# Antibody Fv swaps at the surface of YjgH

The target is the bacterial RutC family protein YjgH.

Target sequence: MLDKRTPAAMPTPFAKYSHSVIVPAGTRMLFCSGQLGLGTDGVVPDDVGDQADLCFKAIGLMLADAGMDFADIVRVNAFVTDRAFMAGYMASRDRHMPSPPPASTLMIVSGFTRPEFKVEIEVIAAKRD

Starting Fv, numbered sequentially along each chain: VH: QVQLQQSDAELVKPGASVKISCKASGYDFKYSNMHWVKQKPEQGLEWIGYIMVMFGITKYNEKFKGKATLTADKSSSTAYMQLNSLTSEDSAVYFCKMQSYDYWGQGTTLTVSS VL: DIVMTQSQKFMSTSLGNRVSVTCKASQNIYSSLAWFQQKPGQSPKTLIYSASKRYSGVPDRFTGSGSGTDFTLTINNVQSEDLAEYFCQQRFTPFQTFGGGTKLEIK

Predicted starting complex, target first:
């Protein structure tokens, strides 16, 4: 089981994330490629939250393919193209992440391969077999 | 404490359908995939499929496509398996199982008899 | 599909003895294998995960070994409460397939 930590000596996390996660020895690890808000129908929604939901759906499929689920996520790395998109992304993340939550990084970047993409999300997961 | 509580034993006629429930408690239901397993004494354990509770997406063992339908209700934290067109070969104990933590329901005995 | 084979359906032993339950996978599953104990009328309980790691609360007399295609569950100093059926399960693919089971009788 993942050991998600928020040391009492540190400030309380100001969003839904843990300060760190210990992965026990002998767990199988999954490293996911970053996902963009492109639906299976080829549509990129305008709303960043809707794009993030599509990213998490793709991540769910990758996790299930590896015999894992969202409870096995160690960390989430996310990238948005504008500070205005942070809240929409975080609302989507918070709907998909368990409690206690994984470790998290959110960065503002200048863009992705197509201008309509507003968010990219990648995860690392680990599970005992 | 994580618990998977399954519905009571069923006695049904051939050709009927049955819906077995699996109520989860002690964890956040939508974040873990739910598996279903069939057990006959002479034939061991057979994996039926899973449901990704968060998205309603299912995957089935080919042997059970058309036989089993997996659903989940997030508001009641309950997973369901419907079995259709029942025959004596469907008589078994059926388990729900969490993917993430290896917790099993207590099992539901299904008896199909005329 | 990955086929899991437990060639011994039944095994009989005496208290205090050592027994080995074997499991063979039809292809390399690395260490993605679990062992379960199931007593009559009960749900399966996990004994071993990742081929060799004991689950919490499992006595040290249960050990798992092997990798690739050949796996062994060893029960040392067999106790009366070890009367059960033992299953292997591969976890390498989303199709979680089980071995046919080995029933341990204690005489």
């Amino acid at each position: 089981m993942l050991d998600k930590r928020t040391p009492a000596a540190m400030p309380t996390p100001f969003a839904k994330y843990s300060h760190s996660v210990i992965v026990p020895a002998g767990t199988r690890m999954l490293f996911c490629s970053g996902q963009l808000g492109l639906g299976t129908d080829g549509v990129v929604p305008d709303d960043v939250g809707d794009q993030a939901d599509l990213c998490f759906k793709a991540i769910g499929l990758m996790l299930a393919d590896a015999g894992m689920d969202f409870a096995d996520i160690v960390r989430v790395n996310a990238f948005v193209t504008d500070r205005a998109f942070m809240a929409g992304y975080m609302a989507s993340r918070d709907r998909h992440m368990p409690s206690p939550p994984p470790a998290s990084t959110l960065m503002i970047v200048s863009g992705f391969t197509r201008p309509e993409f507003k968010v990219e999300i990648e995860v690392i997961a680990a599970k005992r077999d | 404490q994580v618990q998977l509580q399954q519905s009571d034993a069923e006695l049904v006629k051939p050709g009927a359908s049955v819906k077995i429930s699996c109520k989860a408690s002690g964890y956040d239901f939508k974040y873990s995939n739910m598996h279903w397993v069939k057990q006959k004494p002479e034939q061991g354990l057979e994996w039926i499929g899973y449901i990704m509770v968060m998205f309603g997406i299912t995957k089935y063992n080919e042997k059970f496509k058309g036989k089993a339908t997996l659903t989940a209700d997030k508001s009641s934290s309950t997973a369901y398996m419907q079995l259709n067109s029942l025959t004596s070969e469907d008589s078994a104990v059926y388990f729900c199982k969490m993917q993430s933590y290896d917790y099993w329901g207590q099992g539901t005995t299904l008896t199909v008899s005329s | 599909d990955i086929v899991m084979t437990q060639s011994q359906k039944f095994m009989s032993t005496s208290l205090g003895n050592r027994v080995s339950v074997t499991c063979k996978a039809s292809q390399n599953i690395y260490s993605s294998l679990a062992w379960f104990q199931q007593k009559p009328g009960q749900s399966p309980k996990t004994l071993i995960y990742s081929a060799s790691k004991r689950y919490s609360g499992v006595p040290d007399r249960f050990t798992g070994s092997g990798s690739g295609t050949d796996f062994t569950l060893t029960i040392n100093n067999v106790q009366s409460e070890d009367l059960a059926e033992y299953f292997c399960q591969q976890r390498f693919t989303p199709f979680q397939t089980f071995g046919g089971g080995t029933k341990l009788e204690i005489k």

All structures here are modelled, and every effect on binding is a prediction rather than a measurement.

## The target's termini and its D69 loop

The first candidate carries light-chain S50->R. The serine hydrogen-bonds to the backbone of target D129 through both its side chain and its own backbone. Predicted binding is reduced, and the starting Fv remains the parent sequence. Arginine keeps the backbone pairing and reaches target G26, but the side-chain bond to D129 disappears, and light-chain S32 and R91 also lose contacts there. The longer residue probably disturbs a close fit around the target's C-terminus.

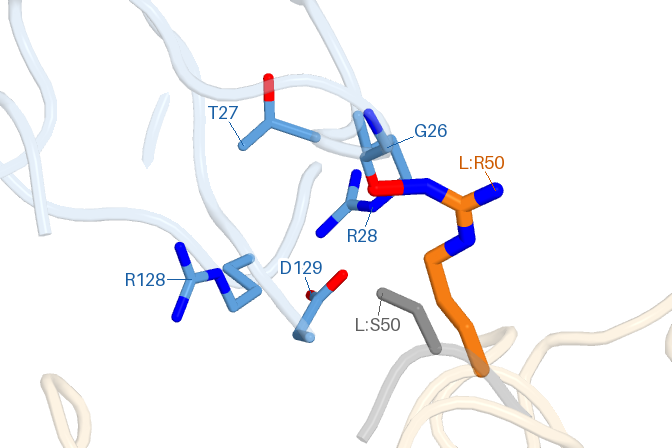
Light-chain S50->R near target G26, R128 and D129, with the old side chain gray, the new one orange and target residues blue. The close-ups each come from a single predicted structure, whose polar contacts are dashed; the text follows the consensus of the predictions, so the two can differ.

Heavy-chain Y101->M replaces a ring that rests against target M1. Predicted binding is unchanged, and the swap is not kept. Methionine only grazes M1, which suggests that this contact contributes little.

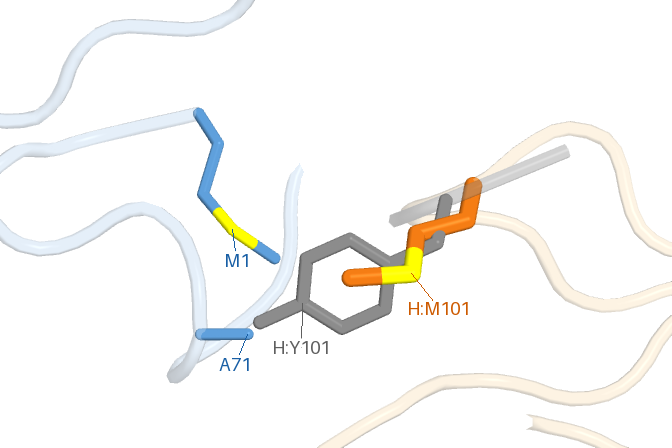
Heavy-chain Y101->M with target M1 and A71.

Heavy-chain Q99->N shortens an amide side chain that hydrogen-bonds to the backbone of target G67 and M68, while its own backbone bonds to target K127. This candidate is predicted to bind better and becomes the parent sequence. Asparagine retains the G67 and K127 bonds and exchanges M68 for target D69. The shorter reach seems to place the amide where it can donate a hydrogen bond to the aspartate.

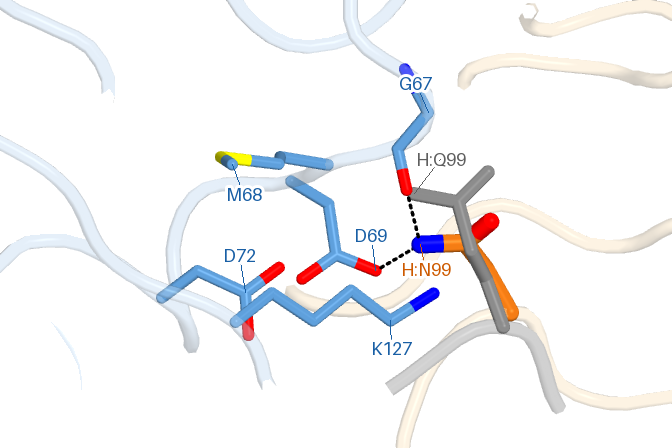
Heavy-chain Q99->N with target G67, M68, D69 and K127.

## Heavy-chain CDR1 and its neighbours

The next candidate combines heavy-chain S32->V and M54->V with light-chain Y55->M. The serine hydrogen-bonds to target D69, the methionine lies against target F70 and H96, and the tyrosine skims target R128. The set is predicted to be tolerated, with no gain, and is not adopted. The D69 bond and H96 contact are lost, while heavy-chain Y31 gains contacts with target F70, A71 and R95 that may compensate.

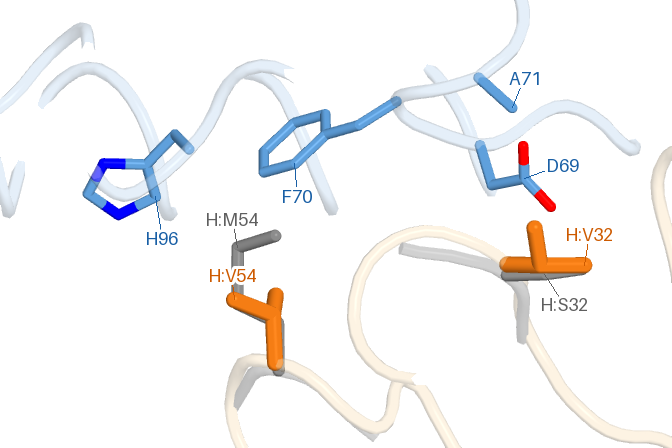
Heavy-chain M54->V and S32->V with target D69, F70, A71 and H96.

Heavy-chain Y31->F removes the hydroxyl from a ring that covers target H96, M97 and P98 and hydrogen-bonds to the M97 backbone. The candidate is predicted to bind about as well as the parent sequence, which stays in place. Phenylalanine covers the same residues, and heavy-chain N99 settles against target D69, so the hydroxyl appears dispensable.

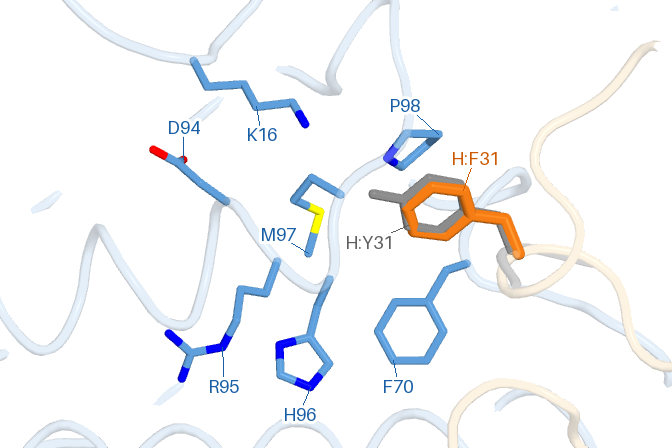
Heavy-chain Y31->F with target H96, M97 and P98.

Heavy-chain Y31->V, N33->H and I57->Y are then tried together. Besides the same tyrosine, these replace an asparagine touching target D69 and an isoleucine against target K57 and L61. Predicted binding is essentially unchanged, and none is retained. Valine gives up target H96 and M97 but forms backbone bonds with F70 and A71, histidine adds target A64, and the new tyrosine holds only L61. Heavy-chain K30 and Y50 also lose contacts, so gains and losses plausibly cancel.

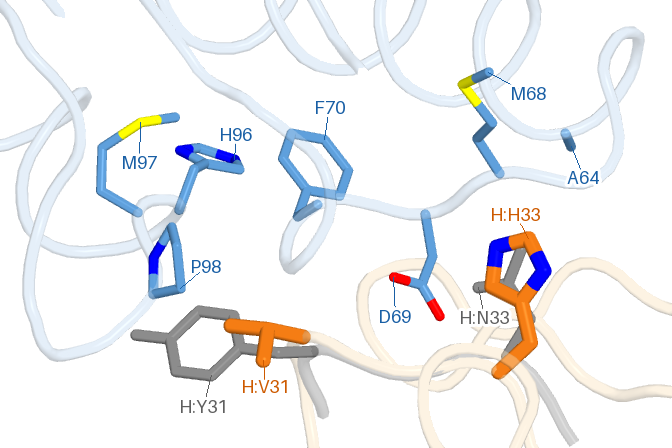
Heavy-chain Y31->V and N33->H with target A64, D69, F70 and P98.

## Light-chain CDR3 and heavy-chain CDR2

Light-chain P94->G removes a proline that sits against target D65. The swap is predicted to stabilize the complex and joins the parent sequence. Glycine makes a backbone-to-backbone hydrogen bond with D65, and heavy-chain N99 gains close contact with target D69. Unlike proline, glycine has a backbone NH and wide conformational freedom, either of which could permit the new bond.

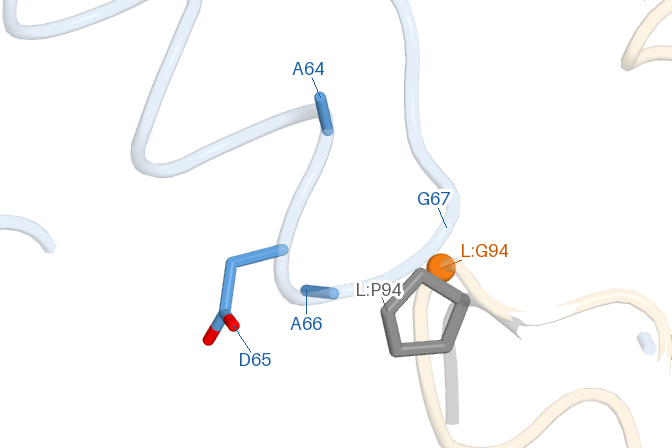
Light-chain P94->G with target A64, D65, A66 and G67.

Another candidate joins heavy-chain M52->Y to light-chain F92->E and G94->L. The methionine lies along helical target residues G60, L61 and A64, the phenylalanine meets target R28, and the glycine bonds to target D65. Predicted binding is greatly reduced, and the swaps are discarded. The complex cannot be modelled reliably, so the new contacts are unknown. Crowding of the helix by tyrosine and loss of glycine's flexibility are possible causes, but neither is isolated.

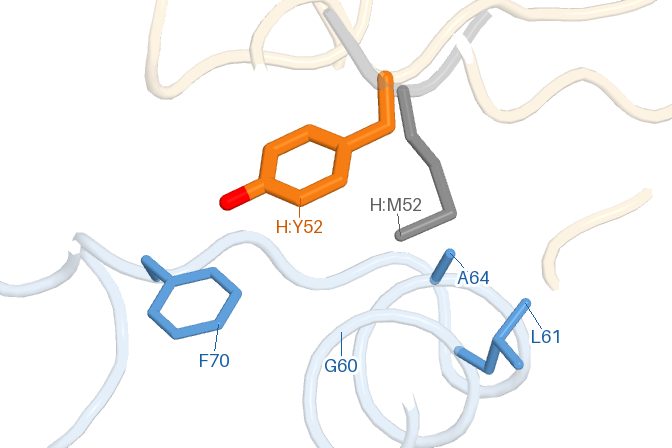
Heavy-chain M52->Y, laid onto the earlier design's pose, with target G60, L61, A64 and F70.

Heavy-chain N33->G and F55->Y come with light-chain L33->P. The asparagine bonds to target D69 through backbone and side chain, the phenylalanine nestles among target F56, K57, F70 and H96, and the leucine brushes target D129. This combination is predicted to bind worse and is dropped. Tyrosine adds a hydrogen bond to H96, and heavy-chain Y50 gains bonds to target M68 and D69, but heavy-chain positions 32 and 33 lose their side-chain bonds to D69. Those losses, or backbone strain from the proline, may outweigh the gains.

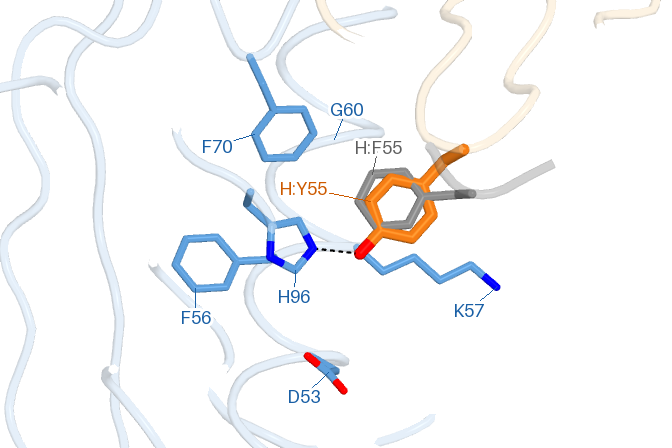
Heavy-chain F55->Y with target F56, K57, F70 and H96.

## CDR3 contacts along target D65 to D69

Heavy-chain S100->H enlarges a residue that makes only slight contact with target D69 in the current model. Predicted binding does not shift appreciably, and serine stays. Histidine approaches target D69, D72 and K127 but engages none firmly, which may explain the lack of benefit.

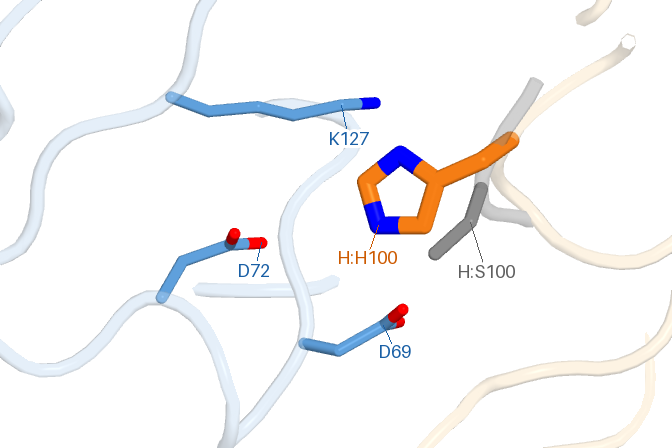
Heavy-chain S100->H with target D69, D72 and K127.

Light-chain T93->F alters a position in glancing contact with target D65, A66 and G67. It is predicted to be tolerated without advantage and is not carried forward. The ring touches these residues just as lightly, apparently finding no pocket to fill.

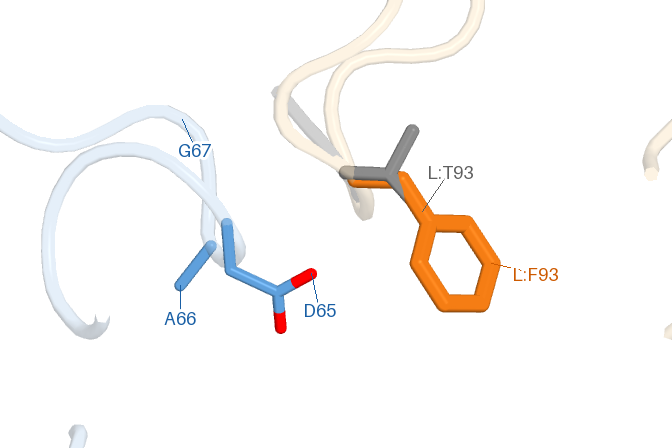
Light-chain T93->F with target D65, A66 and G67.

## The target helix from K57 to A64

Heavy-chain I57->L moves the branch point of a side chain leaning on target K57 and L61. Predicted binding is unchanged, as is the parent sequence. Leucine meets the same residues, so the exact shape seems unimportant.

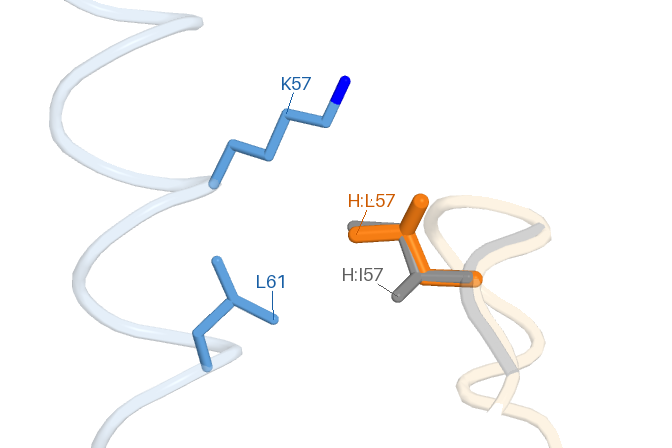
Heavy-chain I57->L with target K57 and L61.

Heavy-chain Y31->F, M52->I and F55->H form the next candidate. On the target, the tyrosine covers H96 to P98, the methionine contacts G60, L61 and A64, and the phenylalanine contacts F56, K57, F70 and H96. Together the swaps are predicted to be advantageous, and all enter the parent sequence. Heavy-chain F31 keeps its packing and trades the bond to target M97 for a backbone bond with A71. Isoleucine retains L61 and A64, while histidine retains K57 and F70 and hydrogen-bonds to H96. Heavy-chain K30 loses its bond to target R95. A compact fit against the helix and a polar partner for H96 may both help. Y31->F alone is neutral in an earlier parent sequence, but no single swap can be credited.

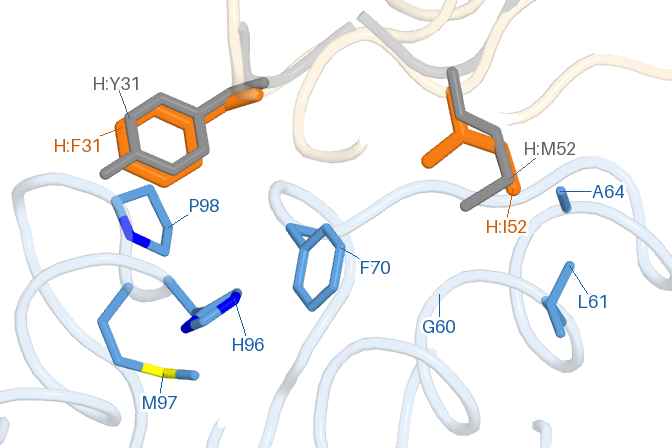
Heavy-chain Y31->F and M52->I with target L61, A64, H96, M97 and P98.

Heavy-chain I52->R is combined with light-chain F92->W and T93->I. The isoleucine rests on target L61 and A64, the phenylalanine contacts target R28 through ring and backbone, and the threonine grazes target D65 to G67. The set is predicted to be severely damaging and is rejected. No dependable model of the complex emerges to explain this. A long, charged arginine could fit poorly on the nonpolar helix patch, although the light-chain swaps may contribute.

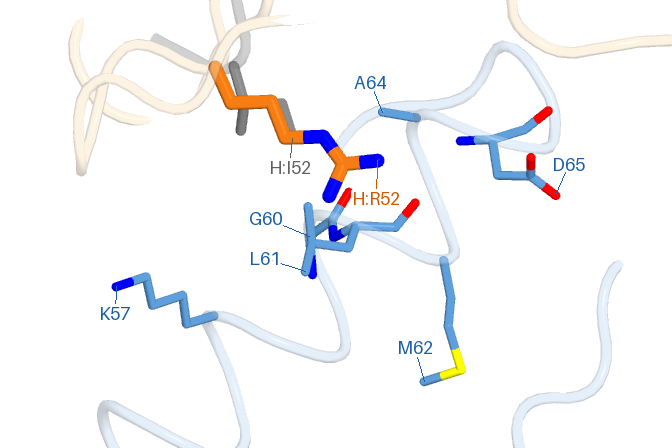
Heavy-chain I52->R, laid onto the earlier design's pose, with target G60, L61, A64 and D65.

Heavy-chain I57->S puts a small polar residue where isoleucine meets target K57 and L61. Predicted binding stays about the same, and isoleucine is retained. Serine scarcely reaches either residue, suggesting that this packing matters little. Elsewhere, heavy-chain F31 gains contact with target F70, and heavy-chain S32 loses its bond to target D69.

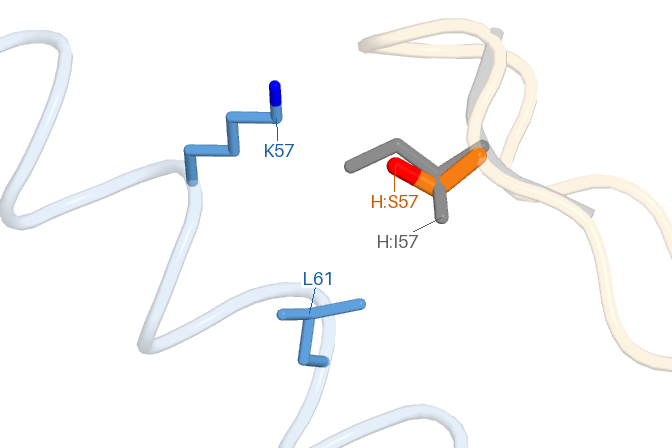
Heavy-chain I57->S with target K57 and L61.

## The interface as a whole

The best design carries heavy-chain Y31->F, M52->I, F55->H and Q99->N with light-chain P94->G, and is predicted to bind far better than the starting Fv.

Final sequence: VH: QVQLQQSDAELVKPGASVKISCKASGYDFKFSNMHWVKQKPEQGLEWIGYIIVMHGITKYNEKFKGKATLTADKSSSTAYMQLNSLTSEDSAVYFCKMNSYDYWGQGTTLTVSS VL: DIVMTQSQKFMSTSLGNRVSVTCKASQNIYSSLAWFQQKPGQSPKTLIYSASKRYSGVPDRFTGSGSGTDFTLTINNVQSEDLAEYFCQQRFTGFQTFGGGTKLEIK

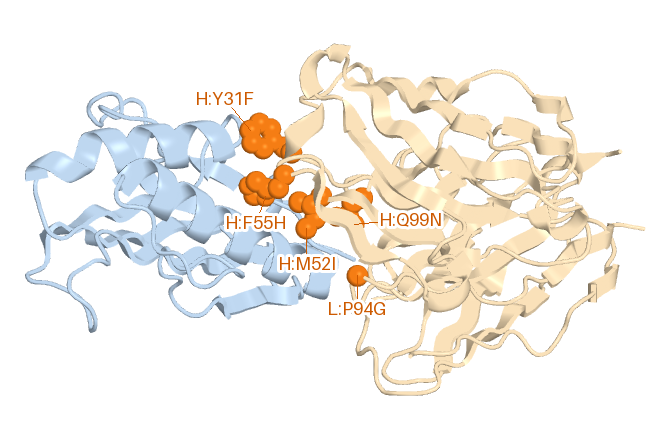
The final complex, with the target pale blue, the binder pale orange and side chains that differ from the start as orange spheres.

The predictions favor short polar side chains around target D69, supplied by heavy-chain S32, N33, S100 and especially N99. They also favor glycine at light-chain position 94 for backbone pairing with target D65, and a small hydrogen-bonding residue at light-chain position 50, which surrounds target D129 together with light-chain S32, Y49 and R91.

On the heavy chain, the preferred combination places an aromatic ring at position 31 over target H96 to P98, a compact aliphatic residue at 52 against target L61 and A64, and a polar ring at 55 beside target F70 and H96. Heavy-chain positions 57, 100 and 101 and light-chain position 93 accept the swaps tried without predicted gain.

The predictions argue against arginine at light-chain position 50. With less certainty, because the evidence comes from combined swaps, they also discourage bulky or charged residues at heavy-chain position 52, replacing light-chain F92 or G94, and pairing heavy-chain N33->G with light-chain L33->P.